Interviewer: The target is a bacterial MoaD/ThiS family protein: MSRNGVTLKFYGPWQRAAGVEELFMPQDGVTTVRCLLKKLEARCGEEFSSHGEGLVCLYDSEKGPRALDLDEEILPGSTILFLGIVESG

The starting binder is a nanobody: EVQVVESGGGLVQPGGSLRLSCAASGFSPGDIPVVMAWYRQAPGNQHERVAIIFIDGSTTYRDSVKGRFTISRDNAKNTGYLQMNSLKSEDTAVYYCATVWQLGGTISKFTSYWGQGTQVTVSS

The two are predicted to dock like this:
């Protein structure tokens, strides 16, 4: 299977910072929010992760989205939502 | 369209308690409030996040309110709550319920809705 990675979906201020609505990020196994944010900063600029009100969630089609801790393991095939709630400067 | 309305604000002495409620209405079947949060704003300041609760019950708190405030939600009623104990003068602010909704049961659309706010005043 060629689906070794995570799907990232961006909403609100995250979408503006990423410049895209969706991004597939290849991974050779588990990853974490901390690792994903480092890669996104490298891709999009250091200010990407300065969205203090931003929410990073694991999508579960049965239970709905849930919060992810920075170092929680994320399995390949996961969909990660970057949700906006406040767009203050 | 979804609307949220805060209630439960008021005047209280330092050390007192208040319980805020956030009631949602105007949602359609399949609309789910996946995040409910409380923000507050004192005059001349920016909004600051007080607490967040996700639909699975997980929470985060601003450091200055940890141990004093408790956020909760009733998923059957699409209602959120903020229990505020040991109130201090620095907690004086307008408190806003902010929500993020998954609309239509798909991850293609998430929209936020904010209430008009409820005043909390802590003064002796």
């Amino acid at each position: 299977m060629s689906r070794n990675g995570v799907t990232l979906k961006f909403y609100g201020p995250w979408q503006r910072a990423a410049g895209v609505e969706e991004l597939f990020m290849p991974q050779d196994g588990v990853t974490t929010v901390r690792c994903l944010l480092k890669k996104l900063e490298a891709r999009c600029g250091e200010e990407f992760s300065s969205h203090g009100e931003g929410l990073v969630c694991l999508y579960d089609s049965e239970k709905g989205p849930r919060a992810l801790d920075l170092d929680e393991e994320i399995l390949p095939g996961s969909t990660i939502l970057f949700l906006g709630i406040v767009e203050s400067g | 369209e979804v609307q949220v309305v805060e209630s439960g604000g008021g005047l209280v002495q330092p050390g007192g308690s208040l319980r805020l409620s956030c009631a949602a209405s105007g949602f359609s079947p399949g609309d789910i409030p996946v995040v409910m949060a409380w923000y507050r704003q004192a005059p001349g300041n920016q909004h600051e996040r007080v607490a967040i609760i996700f639909i699975d019950g997980s929470t985060t708190y601003r450091d200055s309110v940890k141990g004093r405030f408790t956020i909760s939600r009733d998923n059957a009623k699409n209602t959120g709550y903020l229990q505020m104990n040991s109130l201090k003068s620095e907690d004086t602010a307008v408190y806003y319920c902010a929500t993020v909704w998954q609309l239509g049961g798909t991850i293609s659309k998430f929209t936020s809705y904010w209430g008009q706010g409820t005043q909390v005043t802590v003064s002796s």

Designer: All structures and effects here are computed predictions, judged at the binding interface, and none is measured.

Interviewer: Numbering sequentially along each chain, the first round is F54I, in the binder's CDR2. What happens?

Designer: Predicted affinity falls sharply. F54 rests against target C57 and A67, whereas the isoleucine variant cannot be placed on the target with confidence. A smaller, branched side chain probably cannot replace the flat ring. The starting design remains the reference, meaning the best so far, on which each change is made.

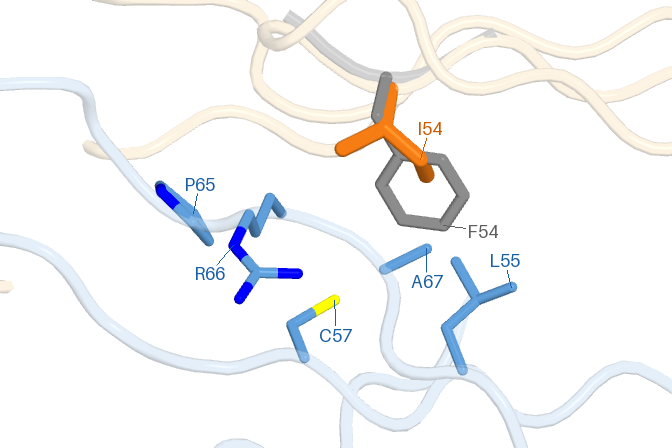
F54I laid onto the earlier pose, with the old side chain gray, the new one orange, and target L55, C57, P65, R66 and A67 blue. Only one of the repeated predictions is pictured each time, with dashes for its possible hydrogen bonds; a bond that most other predictions lack is treated as absent in the text.

Interviewer: What about S112M, in CDR3?

Designer: It is expected to reduce affinity. The serine only grazes target I85, and with methionine no reliable binding arrangement emerges. There may be too little room for a long side chain.

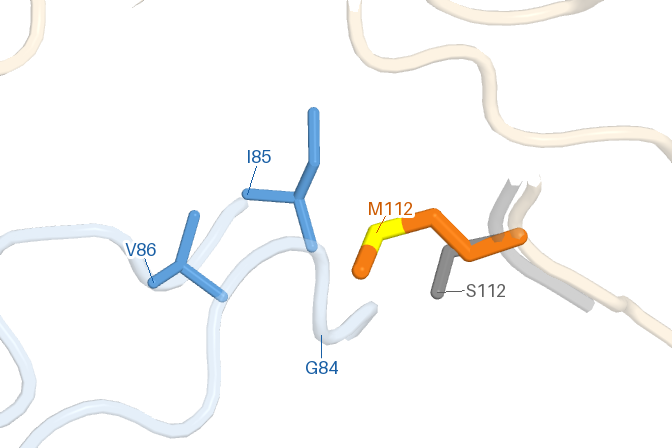
S112M laid onto the earlier pose, beside target G84, I85 and V86.

Interviewer: And I107W, in the same loop?

Designer: Predicted affinity decreases. I107 lies against target K9 and Y59 and makes a backbone hydrogen bond to Y11. Tryptophan keeps only the Y59 contact, and binder R49 also loses its packing against target E53. The bulky ring seems to fit this spot less well.

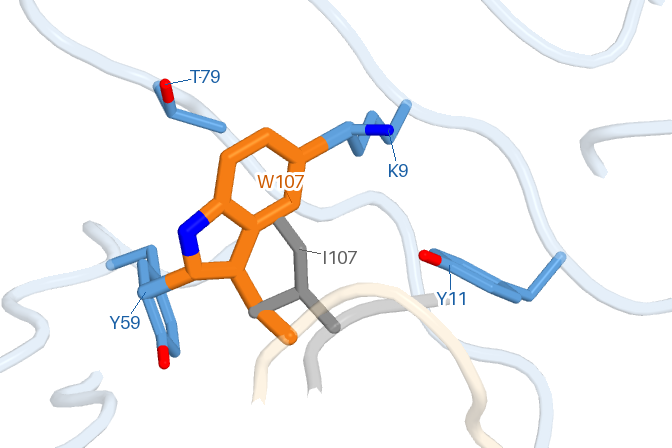
I107W with target K9, Y11, Y59 and T79.

Interviewer: How does V100I, also in CDR3, fare?

Designer: Predicted affinity is essentially unchanged. Isoleucine keeps valine's contact with target I85 and reaches L83 too. Binder S112 and W114 gain hydrogen bonds to the target's V86 backbone, while W114 loses its bond to the I85 backbone. These shifts may cancel out, and the reference keeps valine.

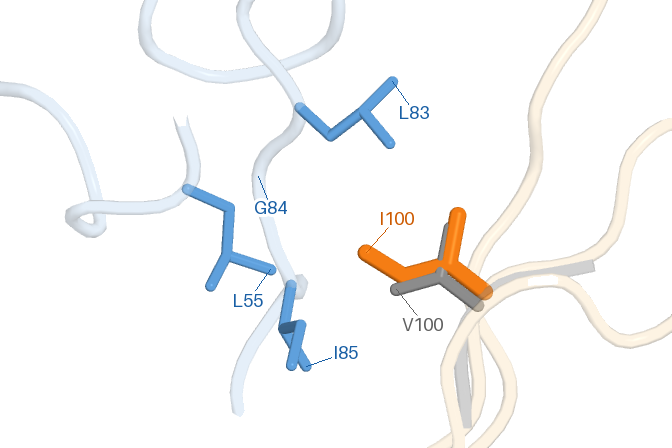
V100I with target L55, L83, G84 and I85.

Interviewer: What does D56Q do in CDR2?

Designer: It is expected to enhance affinity. Aspartate hardly reaches target R66, but glutamine lies along K63, P65 and R66 and hydrogen-bonds to the G64 backbone. Its longer, neutral side chain can donate a hydrogen bond, which plausibly suits this target loop. Elsewhere, binder Y39 gains a hydrogen bond to target E53, and binder W114 loses one to the I85 backbone. D56Q joins the reference.

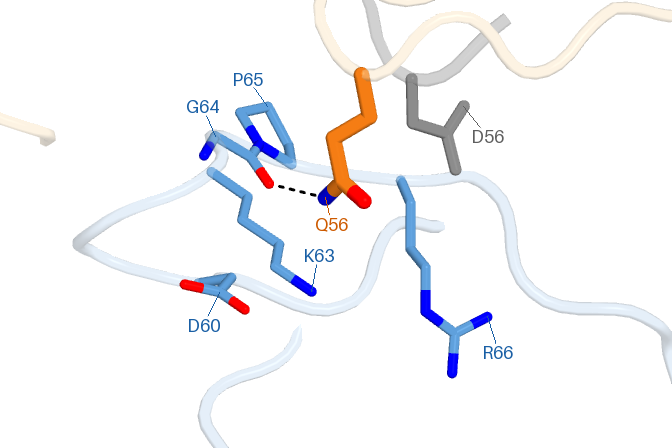
D56Q with target D60, K63, G64, P65 and R66.

Interviewer: Back in CDR3, what comes of V100W?

Designer: It is computed to be strongly unfavorable. Tryptophan trades valine's contact with target I85 for L83 and G84. Some contacts appear elsewhere, but binder I55 and Q56 both lose their hold on target G64. Since isoleucine is tolerated here, I infer that the much larger ring shifts the binder's seating.

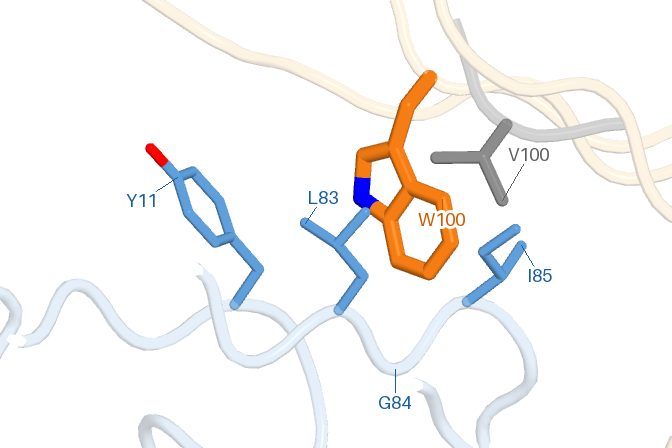
V100W with target Y11, L83, G84 and I85.

Interviewer: What is the result for I55T, in CDR2?

Designer: Predicted affinity falls. I55 sits against target G64, while threonine makes no lasting contact with the target. Glycine leaves the backbone exposed, and a larger nonpolar side chain probably covers it better.

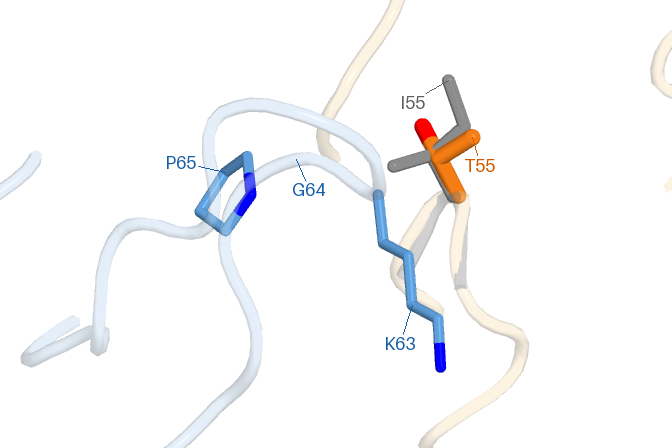
I55T with target K63, G64 and P65.

Interviewer: And V34L, in CDR1?

Designer: It is expected to reduce affinity greatly. V34 touches target P65, and the leucine variant has no dependable placement. Both side chains are hydrophobic, so length or branching may be the problem, though no reliable contacts are available to confirm that.

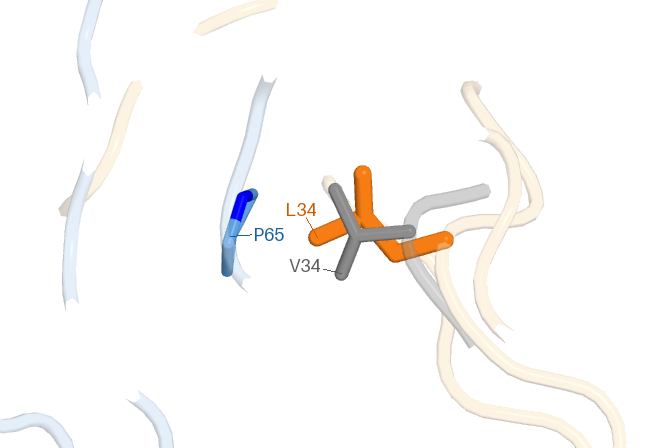
V34L with target P65.

Interviewer: How does F54W turn out in CDR2?

Designer: Predicted affinity rises. In the current reference, phenylalanine meets target C57, R66 and A67. Tryptophan retains these and adds L55 and P65, so its broader ring appears to cover this largely nonpolar patch more fully. Binder V100 and I107 also reach target L83 and L81, respectively, and binder S112 gains a hydrogen bond to the I85 backbone, although binder Y39 loses its bond to E53. The reference now carries F54W+D56Q.

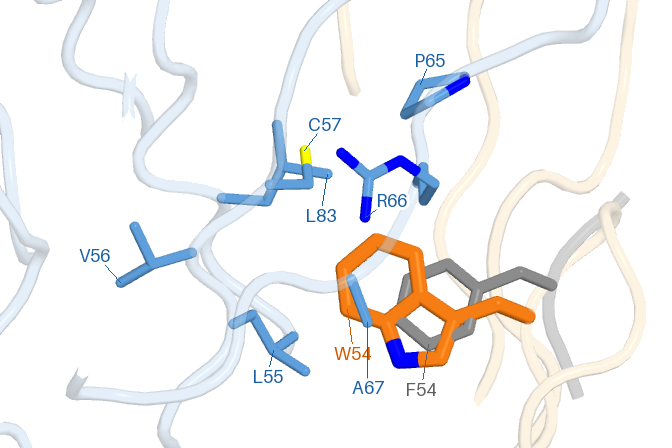
F54W with target L55, C57, P65, R66 and A67.

Interviewer: With that tryptophan present, what does the reversal Q56D do?

Designer: It is computed to be unfavorable. Glutamine's packing against target K63 and R66 and its bond to the G64 backbone give way to a glancing touch on R66. Binder I55 also loses target G64, and binder I107 loses L81. Even near lysine and arginine, a negative charge seems less useful than reach and hydrogen bonding. Q56 stays.

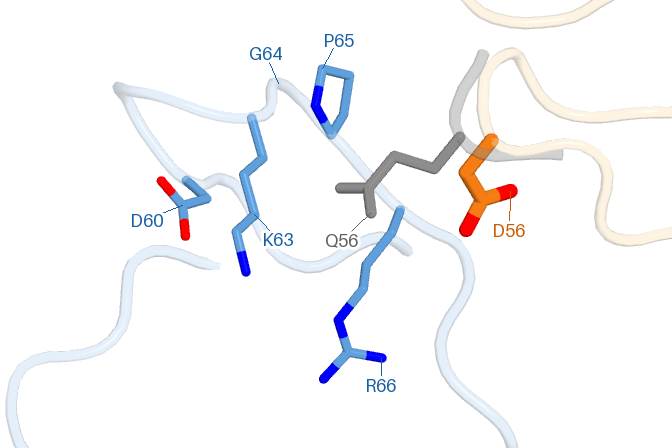
Q56D with target D60, K63, G64, P65 and R66.

Interviewer: What about K109R, in CDR3?

Designer: Predicted affinity holds about steady. Lysine and arginine alike only brush target Y11, so this exchange of positive side chains probably matters little to the interface. The reference keeps lysine.

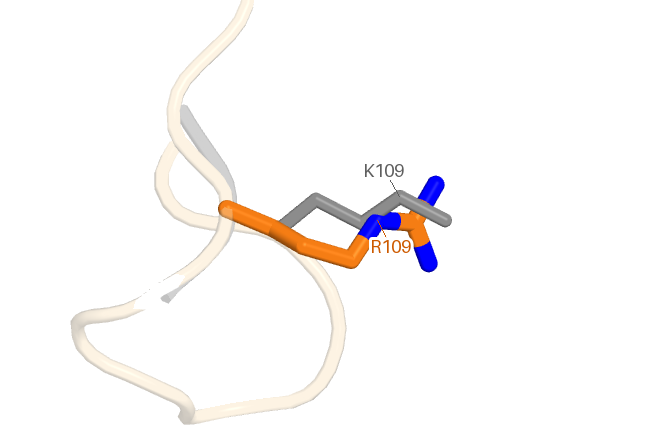
K109R, with no target residue near enough to be drawn.

Interviewer: And next door, F110R?

Designer: Predicted affinity decreases steeply. F110 nestles against Y11, L81 and L83 of the target, and the arginine variant yields no trustworthy complex. A charged group is likely a poor substitute for an aromatic ring on that hydrophobic surface.

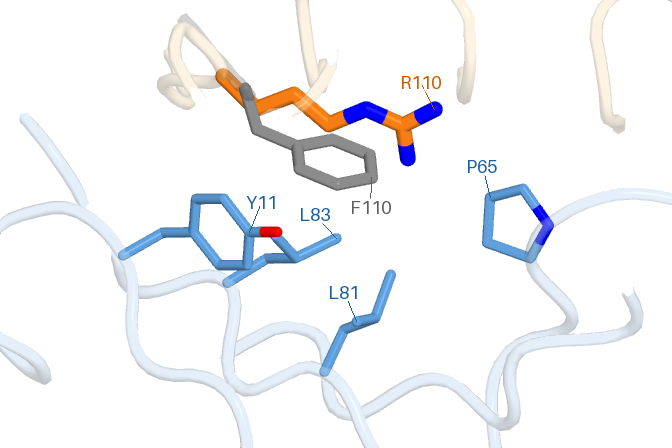
F110R with target Y11, P65, L81 and L83.

Interviewer: What does F110Y give at the same position?

Designer: It is expected to reduce affinity, though less than arginine. Tyrosine touches the same target residues as phenylalanine, Y11, L81 and L83, and binder W114 gains a contact with target S88. The contacts don't explain the decline. One possibility is the cost of placing a hydroxyl in nonpolar surroundings.

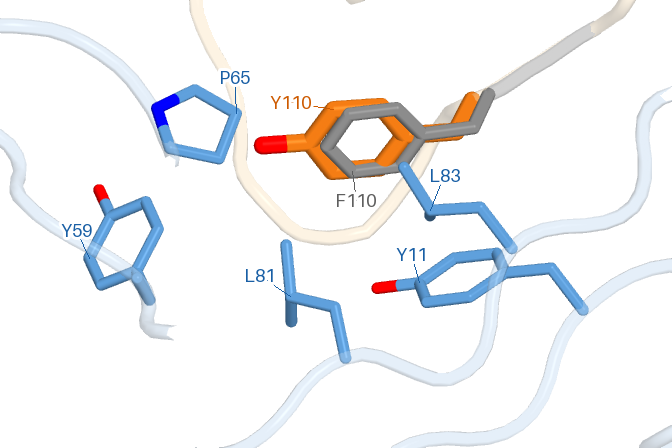
F110Y with target Y11, Y59, P65, L81 and L83.

Interviewer: How does S112T, further along CDR3, compare with the reference?

Designer: It is computed to be highly unfavorable. Like serine, threonine contacts target I85 and hydrogen-bonds to its backbone. The losses lie nearby: binder V100 leaves target L83, and binder W114 loses the bond to the I85 backbone that it makes in this reference. The extra methyl may crowd its neighbors, which would also fit the methionine result.

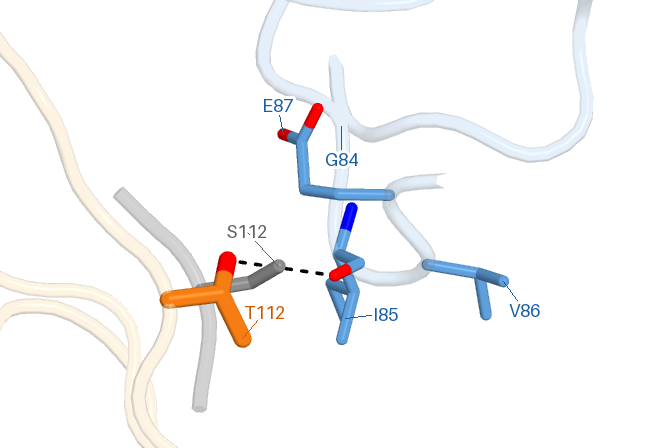
S112T with target G84, I85, V86 and E87.

Interviewer: Returning to CDR2, what happens with I55S?

Designer: Predicted affinity decreases. Serine gives up isoleucine's contact with target G64 and finds no stable replacement. Binder Q56 gains a hydrogen bond to the target's P65 backbone but loses K63, and binder V100 loses L83. As with threonine, a small polar side chain seems unable to do isoleucine's job.

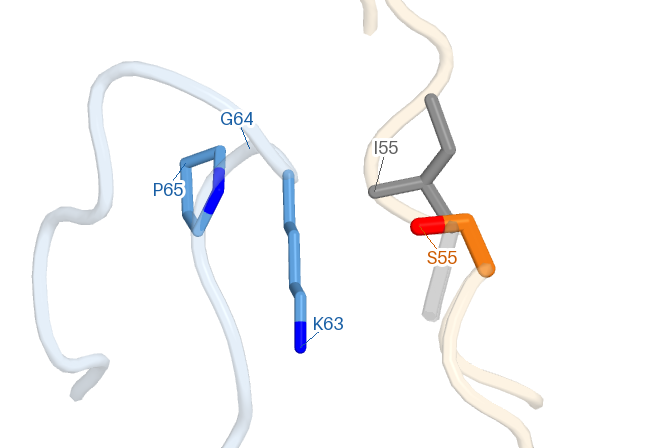
I55S with target K63, G64 and P65.

Interviewer: What about T99I, in CDR3?

Designer: Predicted affinity falls a long way. Neither residue makes a persistent target contact, so direct interactions offer no explanation. Binder I55 loses target G64 and binder V100 loses L83, which suggests an indirect effect on how the binder's loops sit.

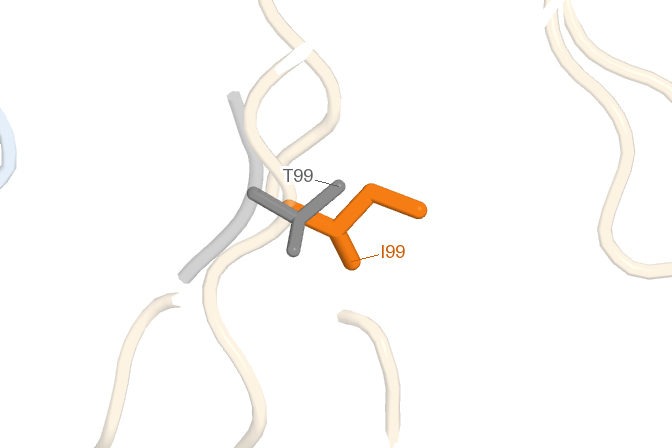
T99I, with no target residue near enough to be drawn.

Interviewer: And the neighboring change, A98V?

Designer: It is expected to reduce affinity substantially. Both alanine and valine touch target I85, but the surroundings rearrange. Binder S112 switches its hydrogen bond from the target's I85 backbone to that of V86, which binder W114 also bonds. Binder W54 gains target L83 as V100 loses it, and binder I55 comes away from G64. The added bulk probably nudges the interface out of its earlier fit.

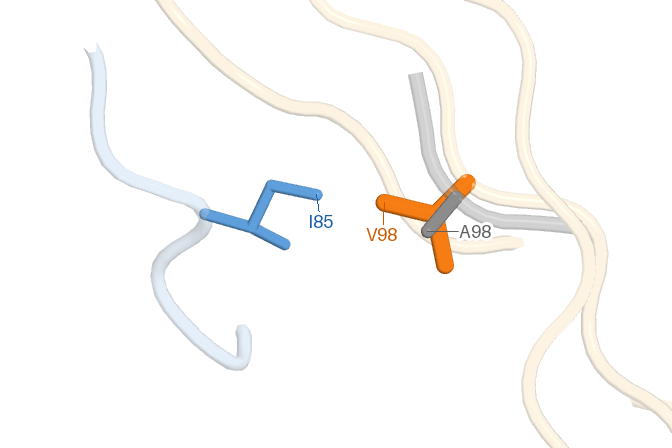
A98V with target I85.

Interviewer: Which design comes out best overall?

Designer: The one carrying F54W+D56Q. Its predicted affinity is far higher than that of the starting design, and its interface is modelled with moderate confidence.

Its sequence is: EVQVVESGGGLVQPGGSLRLSCAASGFSPGDIPVVMAWYRQAPGNQHERVAIIWIQGSTTYRDSVKGRFTISRDNAKNTGYLQMNSLKSEDTAVYYCATVWQLGGTISKFTSYWGQGTQVTVSS

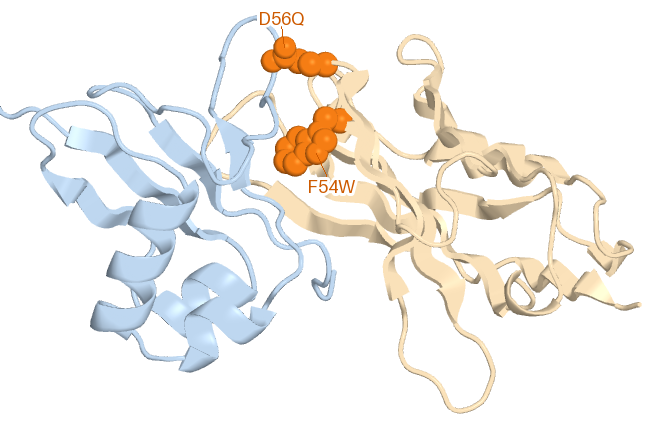
The whole final complex, with the target pale blue, the binder pale orange and the side chains from F54W+D56Q as orange spheres.

Interviewer: So what does this target want from a binder?

Designer: The predictions favor a CDR2 that covers target L55, C57 and the loop from K63 to A67. That means a broad aromatic at binder position 54, with tryptophan the best tried, a nonpolar isoleucine at 55, and glutamine at 56 to reach the G64 backbone. In CDR1, valine at 34 is preferred to leucine beside target P65.

In CDR3, they favor isoleucine at 107 and phenylalanine at 110 against the surface around target Y11 and L81. Around target I85, they favor compact binder residues: alanine at 98, valine or isoleucine at 100, and serine at 112. Framework R49 and W114 add hydrogen bonds to the target's backbone, though no round tests them.

The predictions argue against extra bulk at 98 and 112, tryptophan at 100 or 107, a charge or hydroxyl at 110, small polar residues at 55, aspartate at 56, and removing the ring at 54. They also favor keeping T99, which appears to matter even without a steady contact with the target.